# Shaping a minibinder against a FadR family regulator

A phenylalanine on one of the target's helices marks this binding site, which it shares with valines, leucines and several acidic residues. The target is a FadR family transcriptional regulator from Alphaproteobacteria, and the binder is a helical protein of 75 residues.

Target sequence: MLAARPLPPDPDIARSGAVHTLVAELRAMIAAEGLVTGDSLPTERELSERFGMARNTVREAIGVLRAYGVIEVRPKVGAVLINRHLSAALDVFSFQLSISPETFADIQGFRQLVEVNLFDALAPHLTMADLARLEAQNAAMLAAPDVAACAAADYAFHHALVAIAGNATLRDVYRIMEPVILRLMETGKETRGRDMAHASHAAIIRALREGDRLAYQYFMADHLHQGLGFFTATTPEAAP

Starting binder: MEKVKELYRKYGGDPQNREIIEIAFEVLELIKDENEREEFEELFVSLFSQAKDDFSKEVLPGFLEFVLRQLKKSQ

The two are predicted to dock like this:
């Protein structure tokens, strides 16, 4: 079963049996479809059609899930699964992190532990569609109009690799780390760096396409090391 | 820390699990705010319960060590 704890019966909500029923069905759907933190729920219209309920009933059920911290509603994205404990942990990390060469080295060291060793988790799940998406994300990084868009596309490439691996622990850890990784990528992209990252990503994609585990490991490790070297050369060191 | 102590009692006999849980204790001790400490504890319990294979169990201490180093820098 998905939820950390079931929603208790609420006497005020019990007056609308349809809402209560739909809340239970939505929790069951989340579990059955393997939806995790960060995934979007279907739209209100899609849920209304799927469960045969009025859109107002769907909206109320979403409100219940939001009130219990199961989802949040994001502009233009819709209802997204959250873990309230992840949000609080991110606040702790974000408040206590300073952007420095040491912080970047620490993040890159962690990424090497995960991403360099990801091949065996990726290979059984990797599809031609996945490869096409990775190529598109790499092209988007090179074509990005500004530093923020470039960093977002760079992160999306690495996030896609982690997602393909299908490991829930890895996925959640990367979701926690996402704001910090993205911020550091933005800092590192303010100068030249996208051509090198693009070439590195292309080599990684080729290694994946060819099933070459050792080439994958070499190019990923090299890519992550280049990022650190470029960052430290271009960013002033902050000291207490 | 009652939940992490329970995990230690139940799983701490295995050296790999013990290492993971011990790093989590170190992290929790450095988080000064009681509410933030409780939220991190709940997060850790979730991550630990999801770690089903050797790769996940190797990643988790790496993540916790990163967190620990960041917290120590803020002192």
């Amino acid at each position: 079963m998905l939820a950390a704890r079931p929603l208790p019966p609420d006497p005020d909500i019990a007056r609308s049996g349809a809402v209560h029923t739909l809340v239970a069905e939505l929790r069951a759907m989340i579990a059955a479809e393997g939806l995790v933190t960060g995934d979007s729920l279907p739209t209100e219209r899609e849920l209304s059609e799927r469960f045969g309920m009025a859109r107002n009933t769907v909206r109320e059920a979403i409100g219940v899930l939001r009130a219990y911290g199961v989802i949040e509603v994001r502009p233009k994205v819709g209802a997204v699964l959250i873990n309230r404990h992840l949000s609080a942990a991110l606040d702790v990390f974000s408040f206590q992190l300073s952007i420095s060469p040491e912080t970047f080295a620490d993040i890159q060291g962690f990424r090497q532990l995960v991403e360099v060793n990801l091949f065996d988790a990726l290979a059984p799940h990797l599809t031609m569609a996945d490869l096409a998406r990775l190529e598109a994300q790499n092209a988007a990084m090179l074509a990005a109009p500004d530093v923020a868009a470039c960093a977002a596309a760079d992160y999306a490439f690495h996030h896609a690799l982690v997602a393909i691996a299908g490991n829930a622990t890895l996925r959640d850890v990367y979701r926690i780390m996402e704001p910090v990784i993205l911020r550091l990528m933005e800092t590192g992209k303010e100068t030249r760096g996208r051509d090198m990252a693009h070439a590195s990503h292309a080599a990684i994609i080729r290694a994946l396409r060819e099933g070459d585990r050792l080439a994958y490991q070499y190019f990923m490790a090299d890519h992550l090391h280049q990022g650190l070297g470029f960052f430290t050369a271009t960013t002033p060191e902050a000291a207490p | 820390m009652e939940k992490v102590k329970e995990l230690y009692r139940k799983y701490g006999g295995d050296p790999q699990n013990r290492e993971i849980i011990e790093i989590a204790f170190e992290v929790l001790e450095l988080i000064k705010d009681e509410n933030e400490r409780e939220e991190f504890e709940e997060l850790f319990v979730s991550l630990f319960s999801q770690a089903k294979d050797d790769f996940s169990k190797e990643v988790l201490p790496g993540f916790l060590e990163f967190v620990l180093r960041q917290l120590k820098k803020s002192q």

Nothing here is measured in a laboratory: structures and effects on binding alike are computed.

That phenylalanine is target F110, and the binder meets the site with helices 3 and 4. Each step makes substitutions in the incumbent, the best binder so far, and they carry forward only if the variant ranks higher.

## The polar edges

What happens with E39Q/Q70K? Binder E39, on helix 3, hydrogen-bonds to target H85 and rests against A88, while binder Q70, on helix 4, touches target L97 and hydrogen-bonds to D106. The variant ranks lower and cannot be placed reliably on the target. Lysine might seem a natural partner for an aspartate, but the existing hydrogen bonds may be worth more than a new charge.

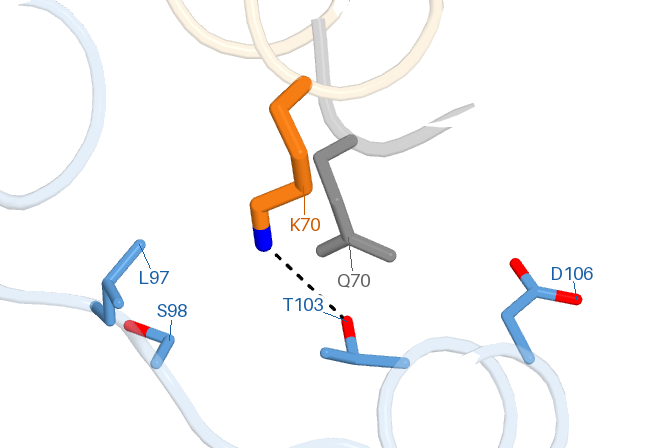
Q70K near target L97, S98, T103 and D106, with the old side chain gray, the new one orange and target residues blue. Throughout, dashed lines are the polar contacts of just the one model drawn; the discussion ignores those that don't recur across predictions.

How does N35R/R69K fare? Binder N35, on helix 3, has no lasting partner, and R69, on helix 4, only grazes target D106. Predicted affinity increases, making this the incumbent. Binder K69 lies against target D106 and forms a salt bridge with it, binder R35 brushes target A31, and binder I31 now meets target V92. The salt bridge is a plausible cause, though neither substitution is tested alone.

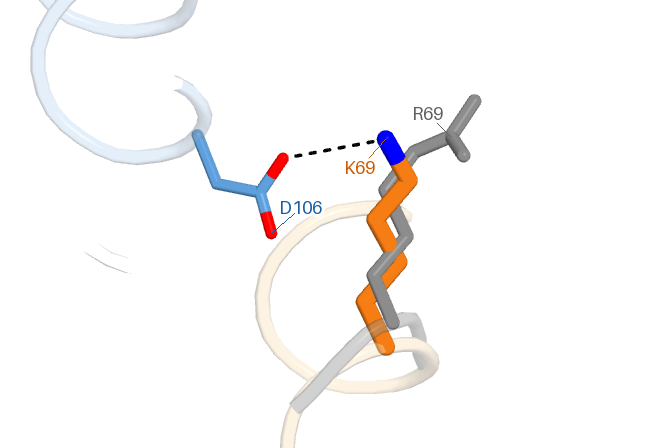
R69K beside target D106.

## The hydrophobic center

What does V59F/L71W do to helix 4? Binder V59 nestles among target F110, V114 and L170, and binder L71 leans on target V92. The result is a large predicted loss, with no dependable bound arrangement. Both substitutions stay hydrophobic but add bulk, so crowding is a likely explanation.

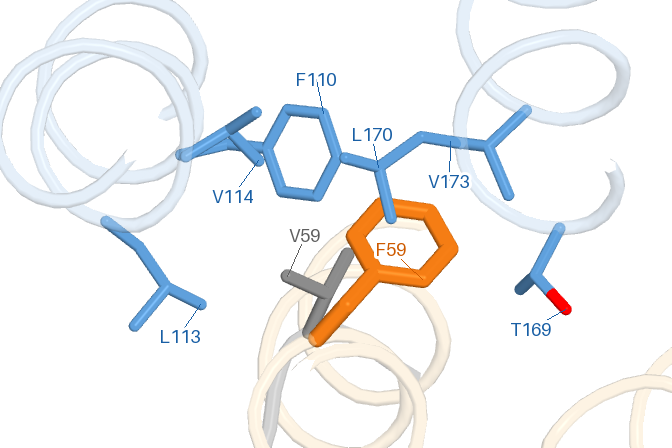
V59F laid onto the earlier pose, with target F110, V114, L170 and V173.

Where does L47F/F63S rank? Binder L47, on helix 3, touches target V173, while binder F63, on helix 4, spans target F93, F110, V173, I176 and M177. It ranks far lower, and its position on the target is uncertain. A small polar serine probably leaves that greasy patch uncovered, and a ring added at 47 does not rescue the design.

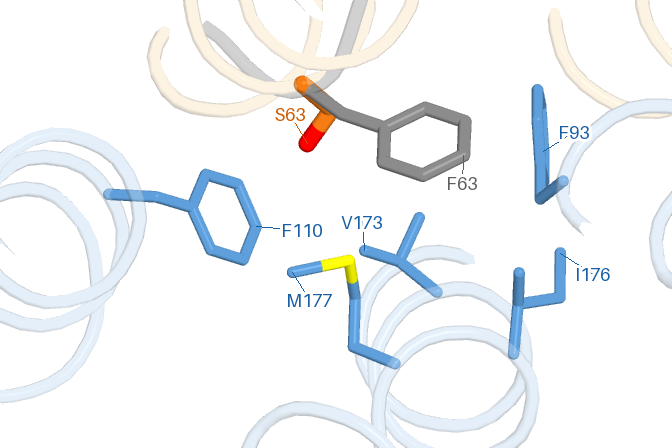
F63S laid onto the earlier pose, with target F93, F110, V173, I176 and M177.

What follows from R35Y/G62Y/F66K? Binder R35 skims target A31. On helix 4, G62 just reaches target F110 and L113, and binder F66 covers target D106, I107 and M177. Predicted affinity decreases sharply, and no clear binding mode emerges. Lysine could suit the aspartate but would replace the ring's nonpolar surface poorly, and tyrosine may not fit where glycine sits.

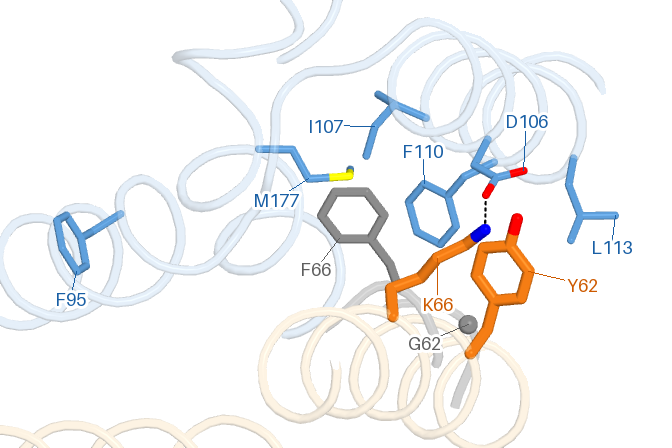
F66K and G62Y near target D106, I107, F110, L113 and M177.

## Around the target's aspartates

How does R35K/Q50E/S74A compare? Binder R35 lightly touches target A31, binder Q50 on helix 3 contacts target A168 and hydrogen-bonds to D172, and binder S74 on helix 4 has no regular partner. This is a predicted gain, and all three carry forward.

Binder E50 keeps target A168 but puts a negative charge beside D172, while binder K35 and A74 graze target A31 and Q96 respectively. Binder D53 gains a hydrogen bond to target N167, and binder I31 leaves target V92. The new bond may help, but with like charges now adjacent, the contacts do not readily explain the gain.

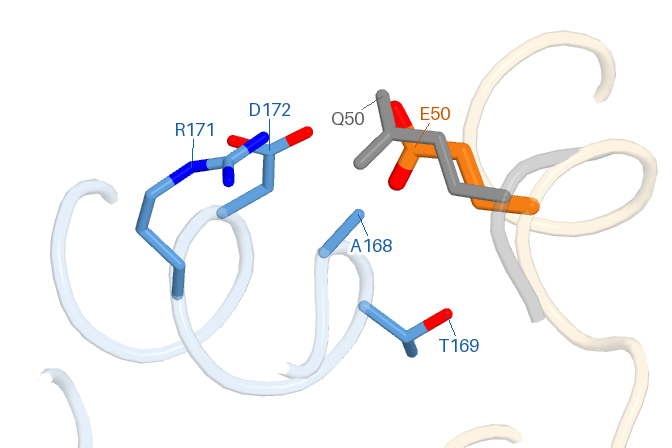
Q50E near target A168, T169, R171 and D172.

What comes of K35R/K73R, which preserves both charges? Binder K35 brushes target A31. Binder K73, late in helix 4, touches target E102, hydrogen-bonds to T103 and forms a salt bridge with D106. The variant ranks higher and becomes the incumbent. Binder R73 keeps target E102 and D106 but not the bond to T103, binder R35 has no stable contact, and binder D53 loses its bond to target N167. Arginine's broader charged group may suit this acidic edge, though the contacts show no obvious advantage.

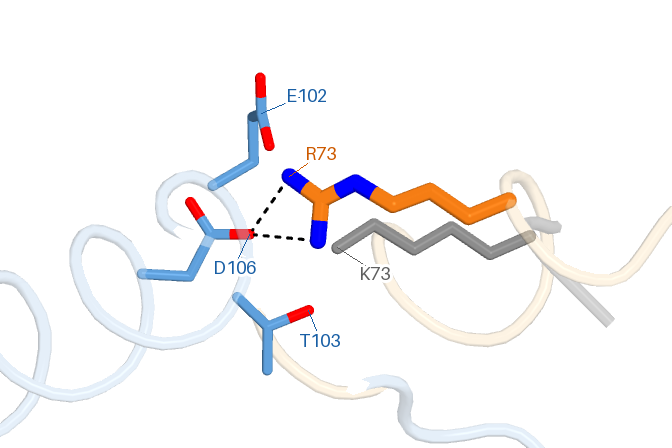
K73R near target E102, T103 and D106.

What is the effect of R35E/K69R/Q70N? Binder R35 is free of the target, whereas K69 forms a salt bridge, and Q70 a hydrogen bond, with target D106. Predicted affinity is much lower, and the complex has no trustworthy geometry. The shorter asparagine may fall short of the aspartate just as the lysine bridge is removed, although the charge reversal at 35 could also matter.

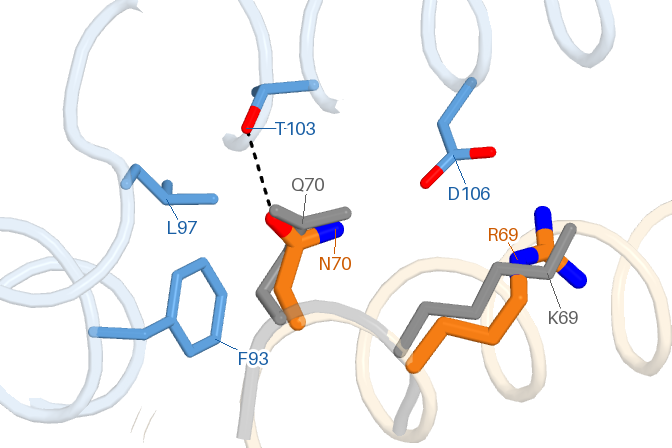
Q70N and K69R near target F93, L97, T103 and D106.

## Along the face of helix 4

How does helix 4 take S56Q/F66V/Q70Y? Binder S56 hydrogen-bonds to target N167 and touches T169, binder F66 lies across target F93, D106, I107 and M177, and binder Q70 bonds to target D106. The set is predicted to be very harmful, leaving the binder's placement unresolved. Valine probably covers less than the ring does, and the larger residues at 56 and 70 may disrupt the hydrogen bonds.

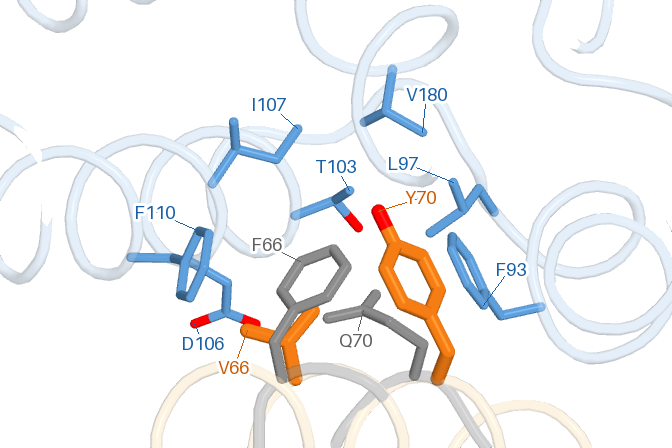
Q70Y and F66V laid onto the earlier pose, with target F93, L97, D106 and I107.

What about L43S/V59W? Binder L43, on helix 3, sits against target H85, A89 and I176, and binder V59 against target F110, V114 and L170. This step ranks far lower and yields no convincing complex. Serine may give up nonpolar contact on one helix while tryptophan overfills the space by the other.

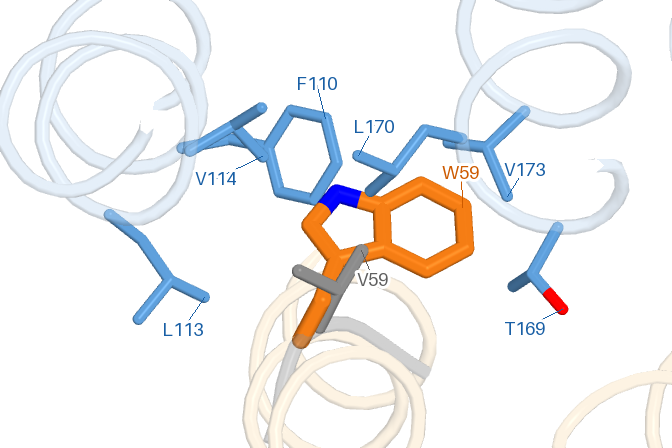
V59W laid onto the earlier pose, with target F110, V114, L170 and V173.

Which way does E36H/D53T/V59M move the prediction? Binder E36, on helix 3, lies near the like-charged target D91. Binder D53, in the loop before helix 4, grazes target N167, and binder V59 meets target F110, V114 and L170. Predicted affinity decreases greatly, with no settled position for the binder. Any relief of charge repulsion seems outweighed, perhaps by the longer side chain at 59 or by a change in the loop.

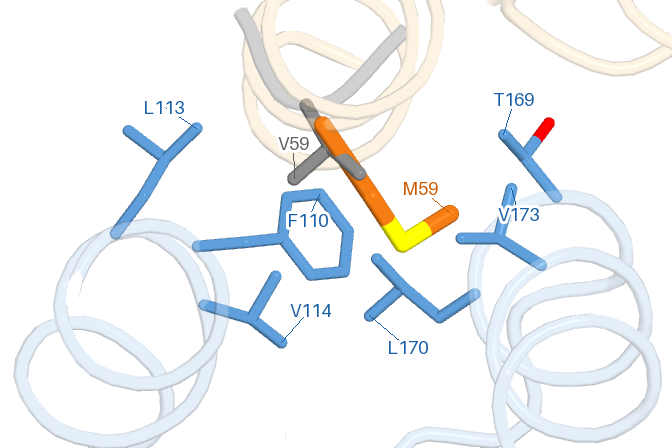
V59M laid onto the earlier pose, with target F110, V114, L170 and V173.

Where does E42F/F63N lead? Binder E42, on helix 3, hardly reaches target H85, while binder F63 presses on target F110, V173, I176 and M177. It brings a large predicted loss and an uncertain binding mode. Asparagine, like serine earlier, probably finds little to satisfy its polar group among these hydrophobic side chains.

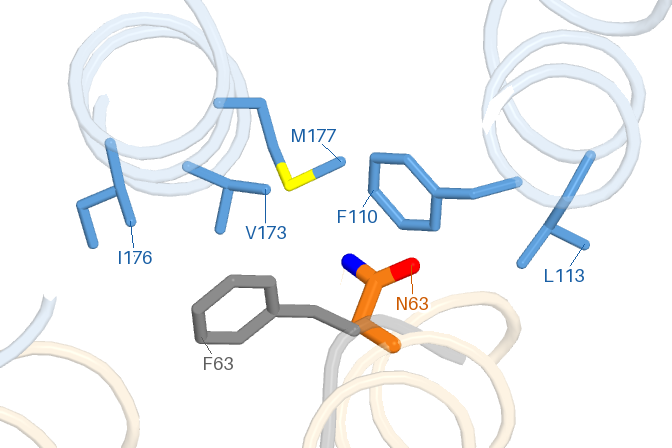
F63N laid onto the earlier pose, with target F110, V173, I176 and M177.

How does V59M/A74Y turn out? Binder V59 contacts target F110, V114 and L170, and binder A74 has no persistent partner. Predicted affinity is far lower, although this time the complex can be modelled. Binder M59 keeps target F110 and L170 but trades V114 for T169 and V173. Binder Y74 rests on target L97, and both it and binder R73 hydrogen-bond to target T103. Because that end of the helix gains contacts, suspicion falls on methionine, in line with the other enlargements at 59.

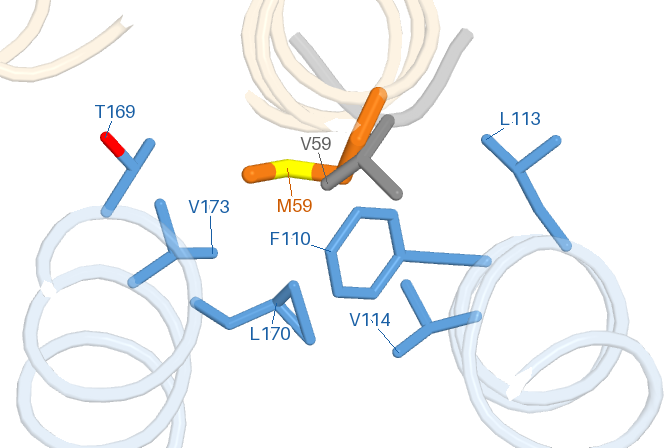
V59M among target F110, V114, T169, L170 and V173.

What does F40Y/F63L/R73K bring? Binder F40, on helix 3, touches target A89, and binder F63 covers target F110, V173, I176 and M177. Binder R73 contacts target E102 and pairs with D106. The variant ranks far lower and has no reliable docked position. Earlier incumbents accommodate K73, so the likelier causes are leucine's smaller surface at 63 or the added hydroxyl at 40.

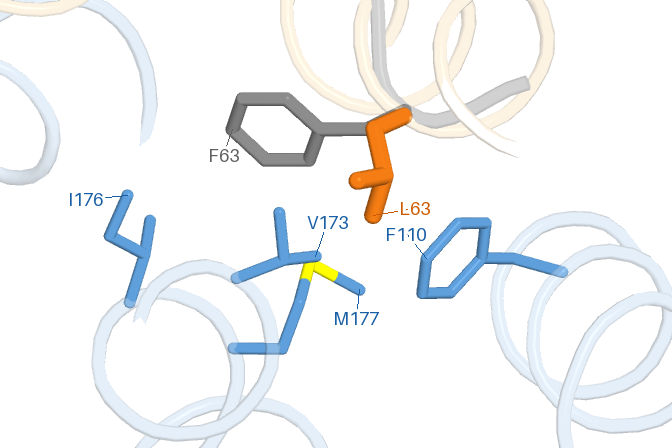
F63L laid onto the earlier pose, with target F110, V173, I176 and M177.

## The binder's body and helix 4

What happens with K5R/F25L/P61L? These binder residues lie on helices 1, 2 and 4 respectively, and none holds a contact with the target. The combination is predicted to be helpful and becomes the incumbent. The new side chains also stay clear of the target, and binder R73 no longer rests on target E102, so the contacts do not explain the result. Replacing a proline may steady helix 4 by restoring a backbone hydrogen bond, but that substitution is not isolated.

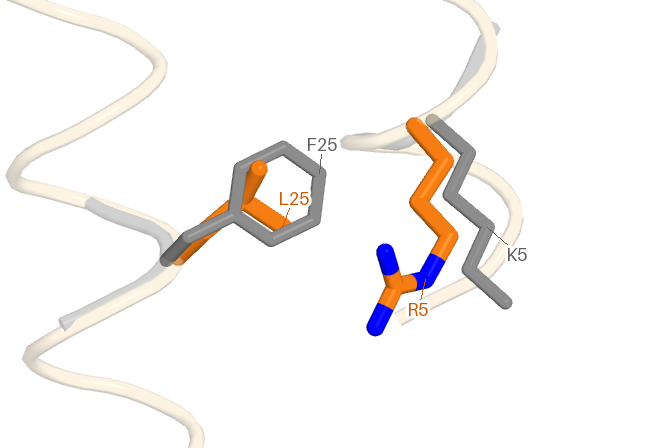
K5R and F25L, with the old binder laid onto the new pose and no target residue near enough to draw.

How does F63N/F66M/V67A perform? Binder F63 lies on target F110, V173, I176 and M177, binder F66 on target F93, D106, I107 and M177, and binder V67 just brushes target V92. A large predicted loss follows, without a well-defined complex. Removing both rings probably strips much of the hydrophobic face from helix 4.

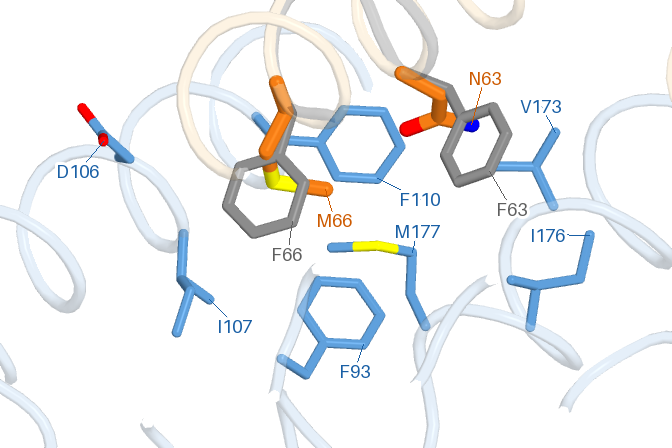
F63N and F66M laid onto the earlier pose, with target F93, I107, F110, I176 and M177.

What results from I21L/S56D? Binder I21, on helix 2, makes no consistent contact, while S56 hydrogen-bonds to target N167 and touches T169. Predicted affinity decreases steeply. Binder D56 keeps both interactions, and binder L47 gains target V173, but binder E50, F55 and F63 lose their packing against target A168, V114 and F110 respectively. A charge beside the hydrophobic patch may shift the binder, or leucine at 21 may alter its internal packing.

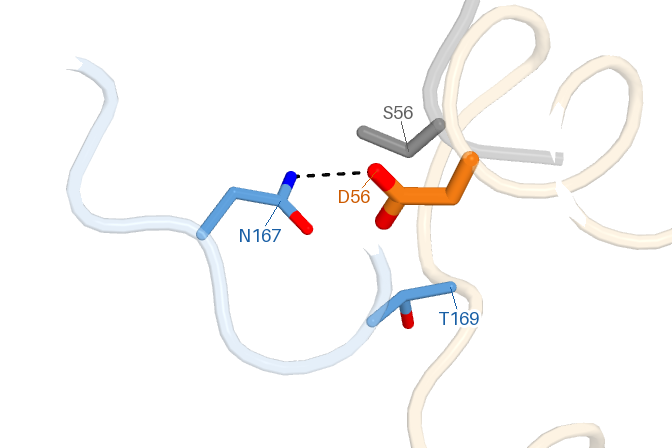
S56D beside target N167 and T169.

## The whole interface

The best design is the incumbent produced by K5R/F25L/P61L, and it ranks far higher than the start. Altogether it carries K5R/F25L/N35R/Q50E/P61L/R69K/K73R/S74A, and its interface is predicted with confidence.

Final binder: MEKVRELYRKYGGDPQNREIIEIALEVLELIKDEREREEFEELFVSLFSEAKDDFSKEVLLGFLEFVLKQLKRAQ

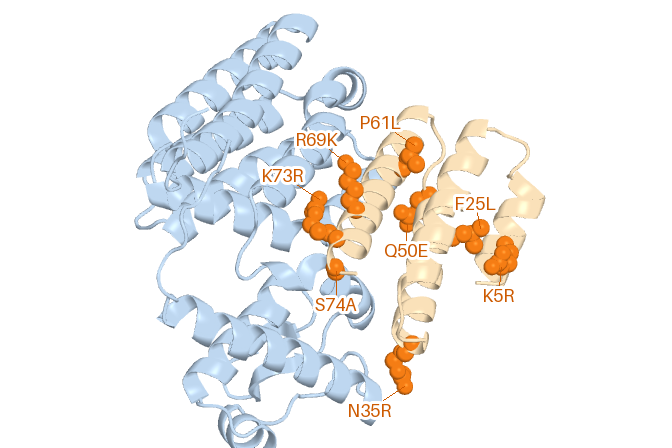
The final complex, with the target pale blue, the binder pale orange and side chains that differ from the start as orange spheres.

The predictions favor a closely fitted hydrophobic stripe on binder helix 4. Binder F55 covers target V114, N117, L118, A121 and L170, and binder V59 fits among target F110, V114, L170 and V173. Binder F63 spans target F110, V173, I176 and M177, and binder F66 continues across target F93, D106, I107 and M177. Alongside them, binder L43 meets target I176 and binder L71 meets target V92.

Polar contacts frame the stripe. At one end, binder S56 hydrogen-bonds to target N167, and binder A51 makes a backbone hydrogen bond to target T169. At the other, binder Q70 hydrogen-bonds to target D106, while binder R73 forms a salt bridge with that aspartate and a hydrogen bond to target T103.

Since substitutions always come in groups, preferences at single positions remain inferences. The predictions favor a compact valine at 59, aromatic rings at 63 and 66, a small neutral serine at 56, glutamine at 70 and positive charge near target D106. They disfavor designs that enlarge 59 or put smaller or polar side chains at 63 or 66. Every predicted gain comes from changing the edges or the binder's body while leaving the hydrophobic stripe intact.